The target is a MarR family winged helix-turn-helix transcriptional regulator from Actinomycetes.

Target sequence: MTDQTPAPLGALALQLLRLFESELFTAMQQAGYPDLRLRHSSVLTAIDPAGTRLTVLAARAGMTPQSMGELVDDLESSGYLTRVNDPTDRRARLIIFTDRGQVAMRACREIAVAIDRRYATLVGPHEYDAARTTLIALRDKLTAEPAE

Starting minibinder sequence: SEEDEKYYLRSFDRLKRALPKIKMILGKVEDPEFSLSQFAFRVRKLMEEAKKKGMSKEEFKEKAREILREVAPELSDEEVEKIIRLIFGE

Predicted starting complex, target first:
Amino acid sequence: MTDQTPAPLGALALQLLRLFESELFTAMQQAGYPDLRLRHSSVLTAIDPAGTRLTVLAARAGMTPQSMGELVDDLESSGYLTRVNDPTDRRARLIIFTDRGQVAMRACREIAVAIDRRYATLVGPHEYDAARTTLIALRDKLTAEPAE
Amino acid sequence: SEEDEKYYLRSFDRLKRALPKIKMILGKVEDPEFSLSQFAFRVRKLMEEAKKKGMSKEEFKEKAREILREVAPELSDEEVEKIIRLIFGE
Repeated sequence: MTDQTPAPLGALALQLLRLFESELFTAMQQAGYPDLRLRHSSVLTAIDPAGTRLTVLAARAGMTPQSMGELVDDLESSGYLTRVNDPTDRRARLIIFTDRGQVAMRACREIAVAIDRRYATLVGPHEYDAARTTLIALRDKLTAEPAE
Repeated sequence: SEEDEKYYLRSFDRLKRALPKIKMILGKVEDPEFSLSQFAFRVRKLMEEAKKKGMSKEEFKEKAREILREVAPELSDEEVEKIIRLIFGE
């Protein structure tokens, strides 16, 4: 079978995300963060600046609290996260970034920008910017439309 | 004191609730996520110090303002005070 239909948007987006994340975490390890691995991505992107409860973090990541707790323990032992009491509810704990964790996430955002710039040079900066603008417009339309 | 401790707790609760608005005010800052994370982290540490010292409400508020100026030096005085009002309710 030699039928060459274009990949659907979802398949293409997933392929590109996987390539981007692989580059990002490889570069993070090379930049001095060897304990940050791809499996941590959903945890690291779900934490609010003021802290997030474990159950909320798990829900955001689509994980059980037990599985999330294991990832948080791993990142805490590596010095990126810590648990603190929630000052607004003393029965609860919040997950927060440590100073090292905050610096690591700043480095992560800087590396992500560098990867983005390199991708633009591969296909042409104008074509890349136009594609990004189109995807942003699509995302905004899809998130603004009410479900009936 | 117990009254001072309640003040620090209410201030942090307001900080948490105001994060989206604070991030919008930080929009011109080079890395708003870093500035906001540093601010929240340092205010939490300030609360710990304030409880140990029995820091006055006025001192706590002024130190939080200083932290904000350090982590987001791009902000105007007006923008700093807007954020401080969100956190301290003035």

Every structure and binding effect described here is a computational prediction, not a measurement.

What happens when the binder takes E33L and S37D in its second helix? Predicted affinity is much lower, so the starting design remains the baseline. E33 lay against target R109 and S37 against target Q102, but the variant has no reliable placement. Moving an acidic group toward target D48 may be unfavorable, though either substitution could be responsible.

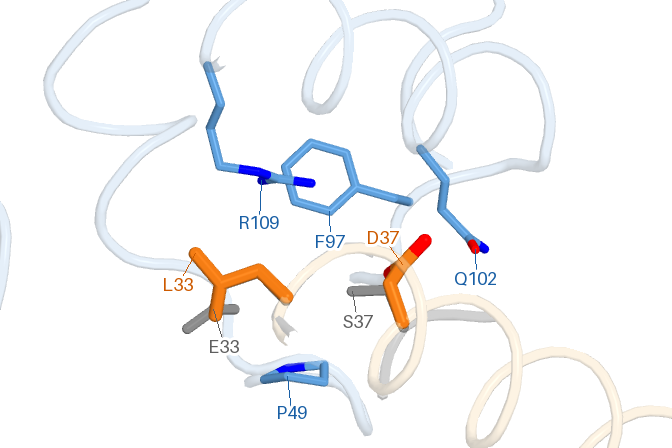
S37D and E33L overlaid on the earlier pose near target P49, F97, Q102 and R109, with old side chains gray, new ones orange and target residues blue. In every panel, a dashed line is a polar contact in that particular model; the text follows the consensus of the predictions, so the two can differ.

How does the binder fare with D31G, in the loop before helix 2, and F34Y, within that helix? The pair is predicted to be strongly deleterious and is dropped. D31 formed a salt bridge with target R109, while F34 rested on target Q102, V103 and R106. Glycine removes a charge and tyrosine adds a hydroxyl, but without a credible model of the complex their effects are unclear.

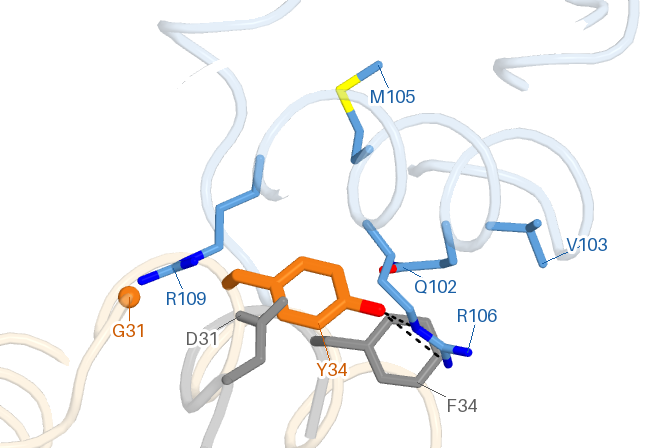
F34Y and D31G beside target Q102, V103, R106 and R109.

What about F12V in helix 1 together with F34P? This design is predicted to bind far more weakly and is discarded, with no dependable binding geometry. Valine shortens the side chain that covered target P87, and proline, lacking a backbone NH, may distort helix 2.

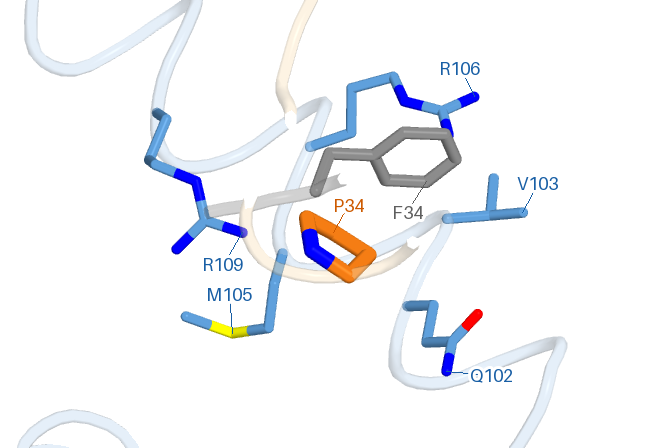
F34P beside target Q102, V103, R106 and R109.

Do S37Y and R44M, both in helix 2, change anything? Together they are predicted to be neutral, and the baseline stays. Where serine met only target Q102, tyrosine also reaches target D48, P49 and F97 and hydrogen-bonds to the I47 backbone. M44 touches target V84 and I96 but gives up arginine's hydrogen bond to the N85 backbone, and binder K16 loses its salt bridge to target D86. Gains and losses may cancel.

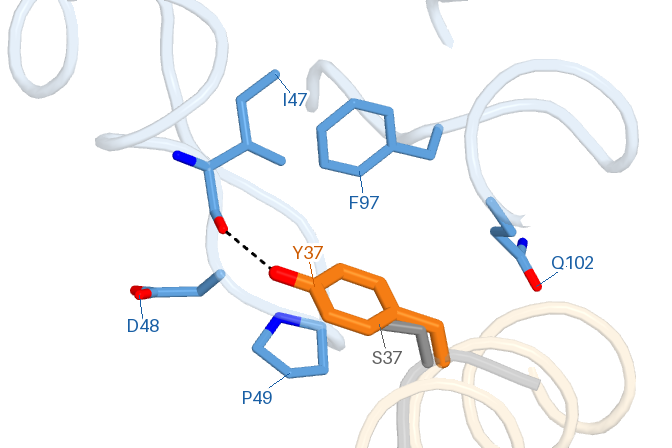
S37Y among target I47, D48, P49, F97 and Q102.

What comes of E33W and Q38N in the same helix? Predicted affinity is about unchanged, and neither is kept. Position 33 leaves target R109 as tryptophan settles on target D48, P49 and F97. The shorter N38 only grazes target Q102, losing the backbone hydrogen bond Q38 made with it, which may offset the new packing.

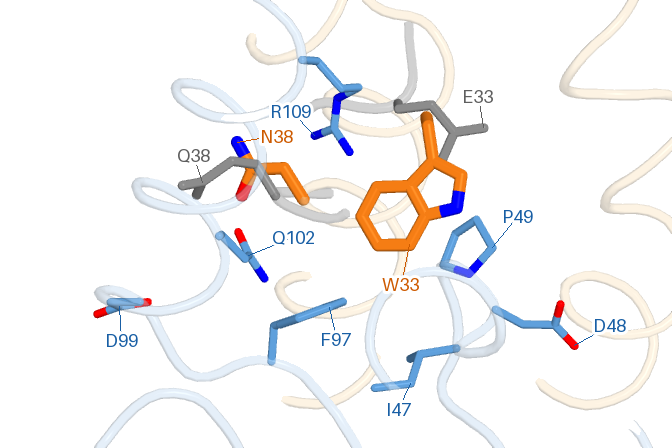
E33W and Q38N near target P49, F97, Q102 and R109.

Suppose S37Y is paired with K16R in helix 1 instead? The design is predicted to bind more tightly and becomes the baseline. Y37 again spreads over target P49 and F97 and bonds to the I47 backbone. R16 keeps lysine's contact with target A50 and its salt bridge to D86. Adding packing while preserving that bridge may explain the gain, though neither substitution is tested alone.

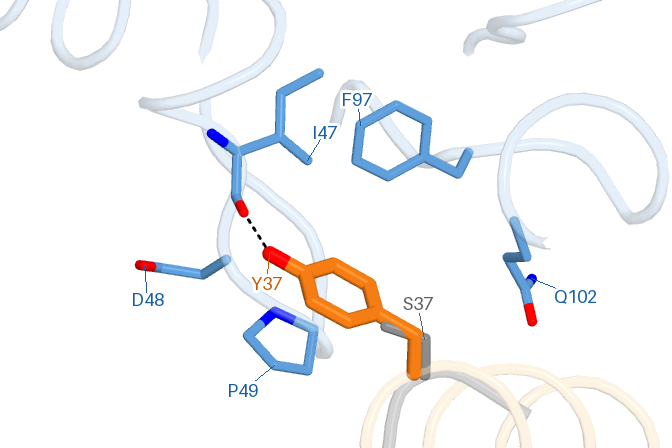
S37Y with target I47, D48, P49, F97 and Q102.

How does this baseline respond to L9I, R16F, D31S and R44M? Predicted affinity falls sharply, and all are rejected. The original residues touched target P87, D86, R109 and V84, respectively, and the variant cannot be placed with confidence. Two salt-bridging side chains go at once, but no single substitution can be blamed.

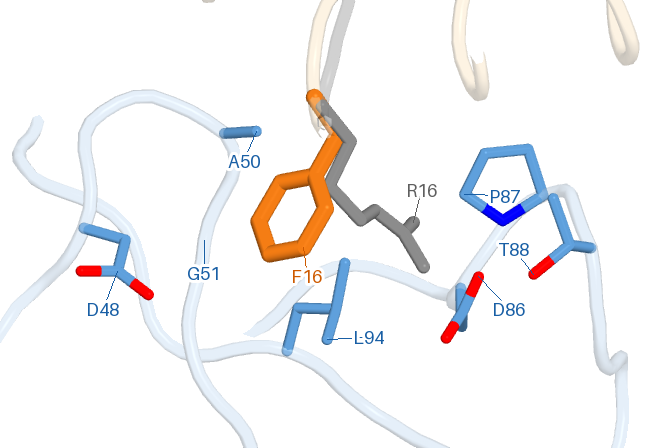
R16F superimposed on the earlier pose near target A50, D86, P87 and T88.

What if two helix 2 phenylalanines change, through F34M and F41H? The predicted effect is neutral, so the baseline holds. Methionine retains target Q102 and R106 but loses V103. Histidine merely brushes target I96 and Q102, where phenylalanine sat against I96 and D99. Neither phenylalanine appears essential.

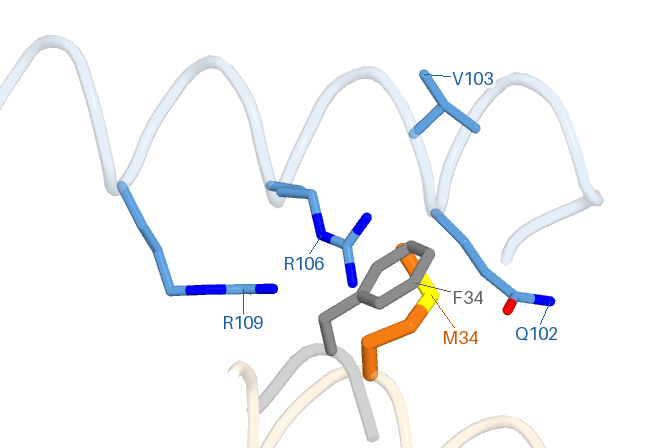
F34M beside target Q102, V103, R106 and R109.

And R16H, D31R, F41W and R44S together? They are predicted to be highly deleterious and are set aside. No trustworthy complex emerges. Arginine at 31 puts a positive charge where aspartate paired with target R109, so repulsion is plausible. The other substitutions alter contacts with target D86, I96 and V84 and could also contribute.

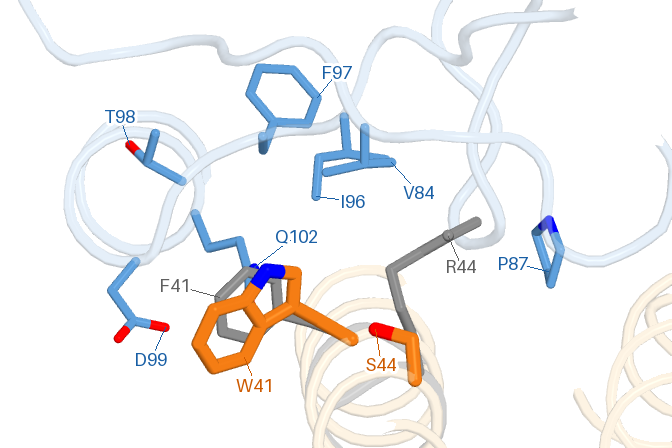
F41W and R44S overlaid on the earlier pose near target V84, P87, I96 and D99.

What does L9A do by itself in helix 1? It is predicted to be beneficial and joins the baseline. Alanine still touches target P87, as leucine did, while binder F12 gains contact with target A50 and binder R16 a hydrogen bond to target T88. The smaller side chain may let the helix settle more snugly against these loops.

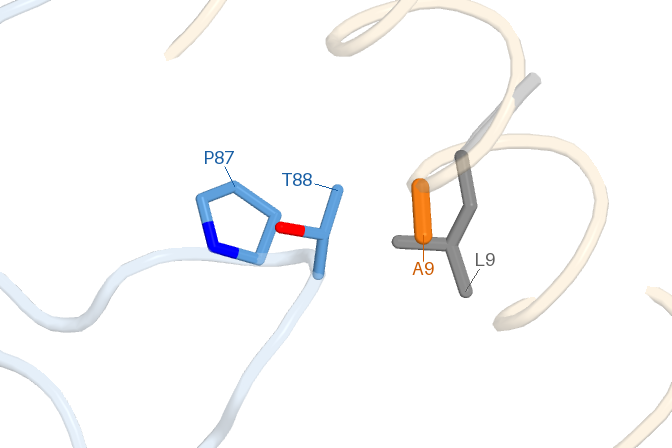
L9A next to target P87 and T88.

Where do D31E and Y37H lead? Predicted binding stays about level, and the pair is not adopted. The longer glutamate shifts the salt bridge from target R109 to R106, but approaches the like-charged target E110. Histidine loses tyrosine's bond to the target I47 backbone yet still covers P49, F97 and Q102, suggesting that the bond is dispensable.

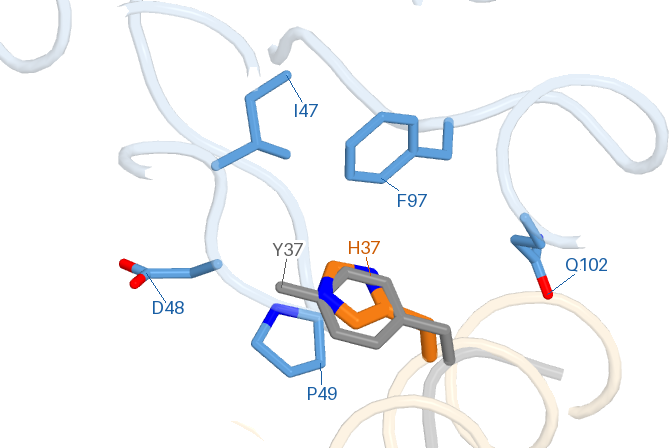
Y37H among target I47, P49, F97 and Q102.

What is the effect of F12M alone, in helix 1? The design is predicted to bind much more weakly, so phenylalanine stays. F12 spanned target A50 and P87, and with methionine the binder finds no convincing position. Hydrophobicity alone seems insufficient here: a flat, rigid ring may suit the proline better than a flexible chain.

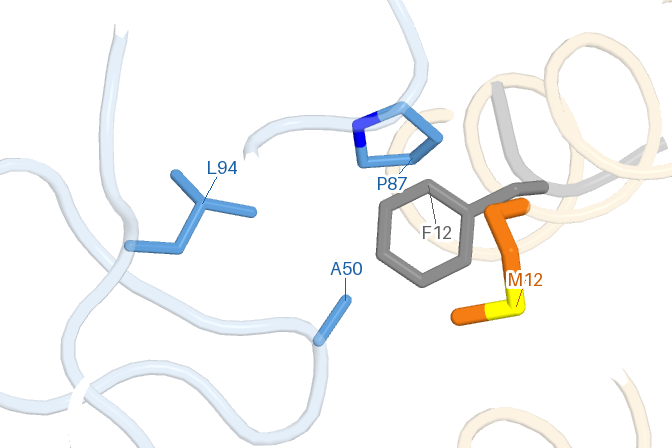
F12M near target A50, P87 and L94.

How do F41Q and M47V in helix 2 play out? Predicted affinity is higher, and both enter the baseline. Glutamine gives up phenylalanine's contacts with target T98, D99 and Q102, keeps I96 and hydrogen-bonds to the P49 backbone. Valine touches target P87 as methionine did, and binder K51 gains a hydrogen bond to that proline's backbone. These polar contacts may account for the pair's advantage.

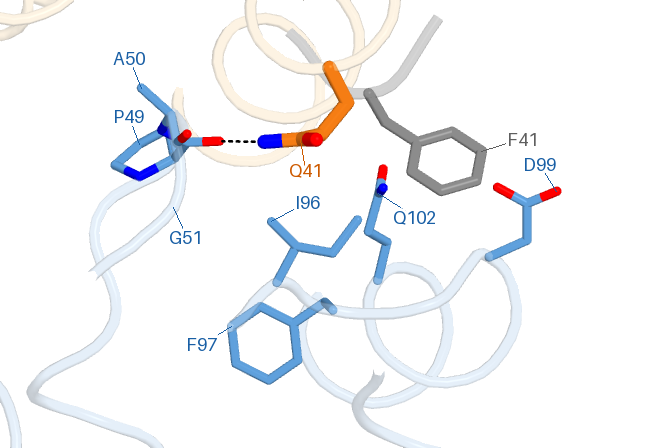
F41Q near target P49, A50, I96 and Q102.

What follows from A9G in helix 1 and A40I in helix 2? A large drop in affinity is predicted, and both alanines are retained. Glycine scarcely reaches target T88, which A9 touched, and may loosen its helix. Isoleucine meets the same target P49 and A50 as alanine, but its bulk could act as a wedge: binder F12 loses target A50, and binder Y37 its backbone bond. Either change could be the cause.

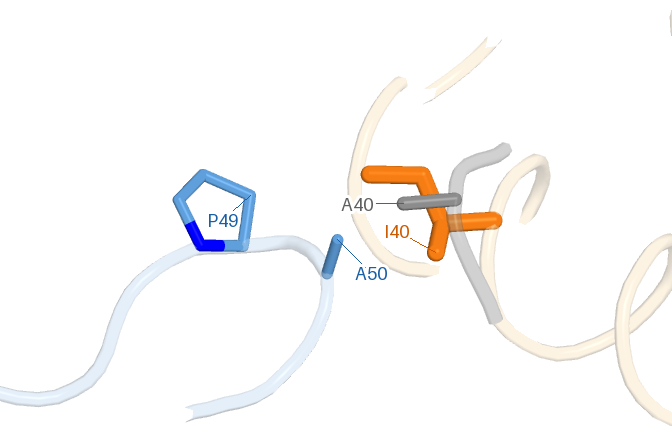
A40I against target P49 and A50.

What about Q38Y with R44K, both in helix 2? The combination is predicted to be severely deleterious and goes no further. Q38 hydrogen-bonded to target Q102, and R44 lay along target V84 and P87. Tyrosine adds bulk, while lysine keeps the charge but not arginine's flat tip. With the variant's placement uncertain, the contacts offer no explanation.

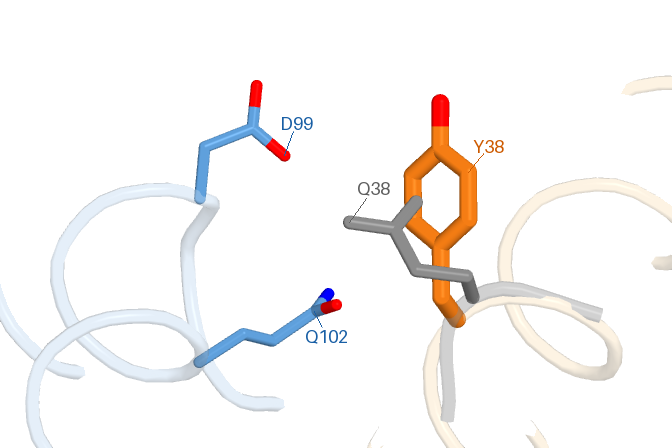
Q38Y superimposed on the earlier pose near target D99 and Q102.

How does the binder take R16A in helix 1 and E48D in helix 2? They are predicted to be neutral, leaving the baseline in place. Alanine forfeits the salt bridge to target D86 and the hydrogen bond to T88, and hardly reaches A50. Position 48 loses only a glancing contact with target P87. However useful R16 looks, this baseline apparently manages without it.

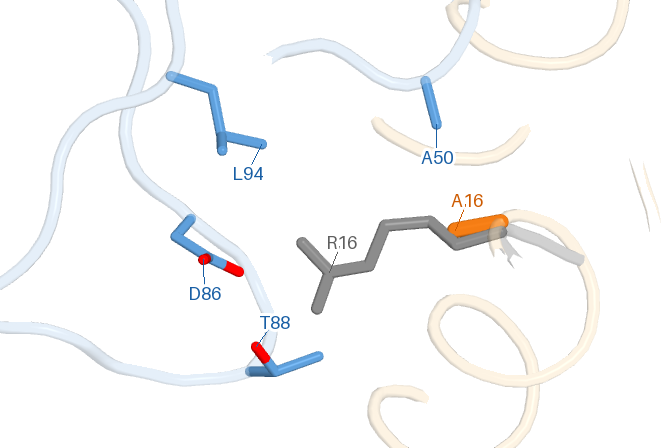
R16A near target A50, D86 and T88.

What does F34A do on its own? Predicted affinity hardly moves, and F34 is kept. Its contacts with target Q102 and R106 give way to a faint touch on R109, while binder F12 picks up target L94. The ring seems to contribute little, so lost packing at 34 probably does not explain the earlier results with tyrosine and proline.

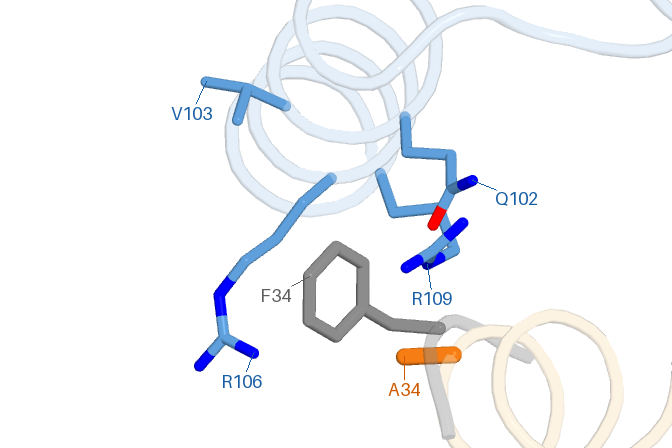
F34A beside target Q102, R106 and R109.

And Y37L alone? This substitution is predicted to be neutral, and the baseline is unchanged. Leucine loses target D48 and the bond to the I47 backbone but still covers P49, F97 and Q102. As with histidine, covering that patch seems to matter more than the hydrogen bond.

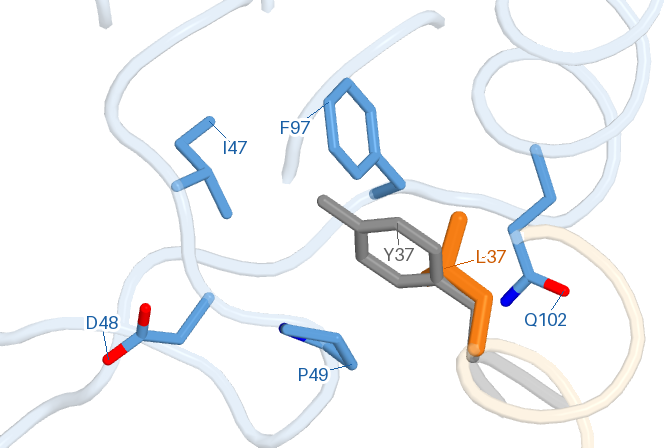
Y37L among target I47, P49, F97 and Q102.

What results from L19Q and M24E in helix 1, with E33W and Y37M in helix 2? The design is predicted to bind more tightly, and all four are carried forward. Q19 trades leucine's contact with target P49 for a hydrogen bond to the A50 backbone. Position 24 has no lasting target contact before or after. W33 keeps target R109 and adds P49 and F97, which M37 also covers, along with Q102, despite losing tyrosine's backbone bond. Shared packing and the new hydrogen bond may both help, but the credit cannot be divided.

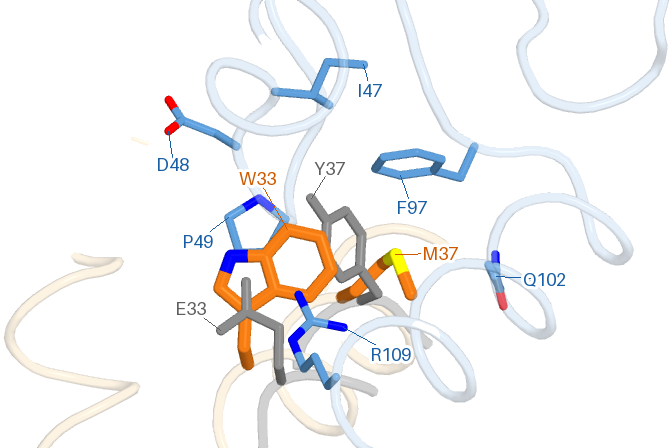
Y37M and E33W around target P49, F97, Q102 and R109.

That design is the best overall, with a confidently modelled interface and much higher predicted affinity than the start. It carries L9A, K16R, L19Q, M24E, E33W, S37M, F41Q and M47V.

Final sequence: SEEDEKYYARSFDRLRRAQPKIKEILGKVEDPWFSLMQFAQRVRKLVEEAKKKGMSKEEFKEKAREILREVAPELSDEEVEKIIRLIFGE

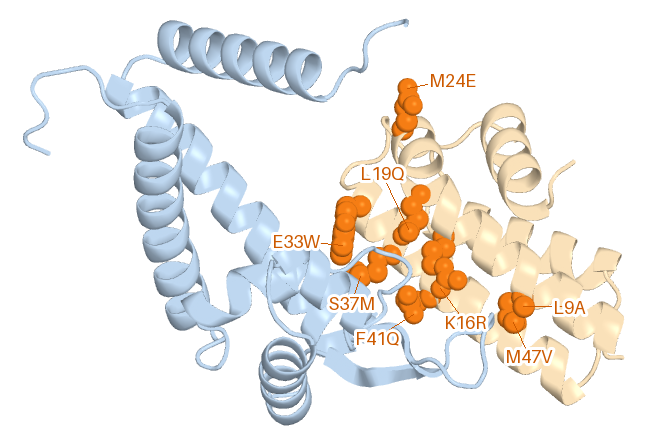
The final complex, with the target pale blue, the binder pale orange and side chains that differ from the start shown as orange spheres.

For this target, the predictions favor a binder that covers the P49–A50 loop, neighboring F97 and the loop around P87. On the binder, they favor phenylalanine at 12, alanine at 9, and a sizeable uncharged side chain at 37, where tyrosine, histidine, leucine and methionine all serve. Tryptophan at 33 and glutamines at 19 and 41, which bond to the target's loop backbone, belong to favored combinations, as does valine at 47. Alanine at 40 and arginine at 44 are prudent to keep, while positions 16 and 34 tolerate alanine.

The clearest substitution to avoid is F12M. With less certainty, since they were tried only in combinations, the predictions also argue against glycine at 9, proline at 34, aspartate at 37, bulk at 38 or 40, and removing the acidic side chain at 31, near target R106 and R109.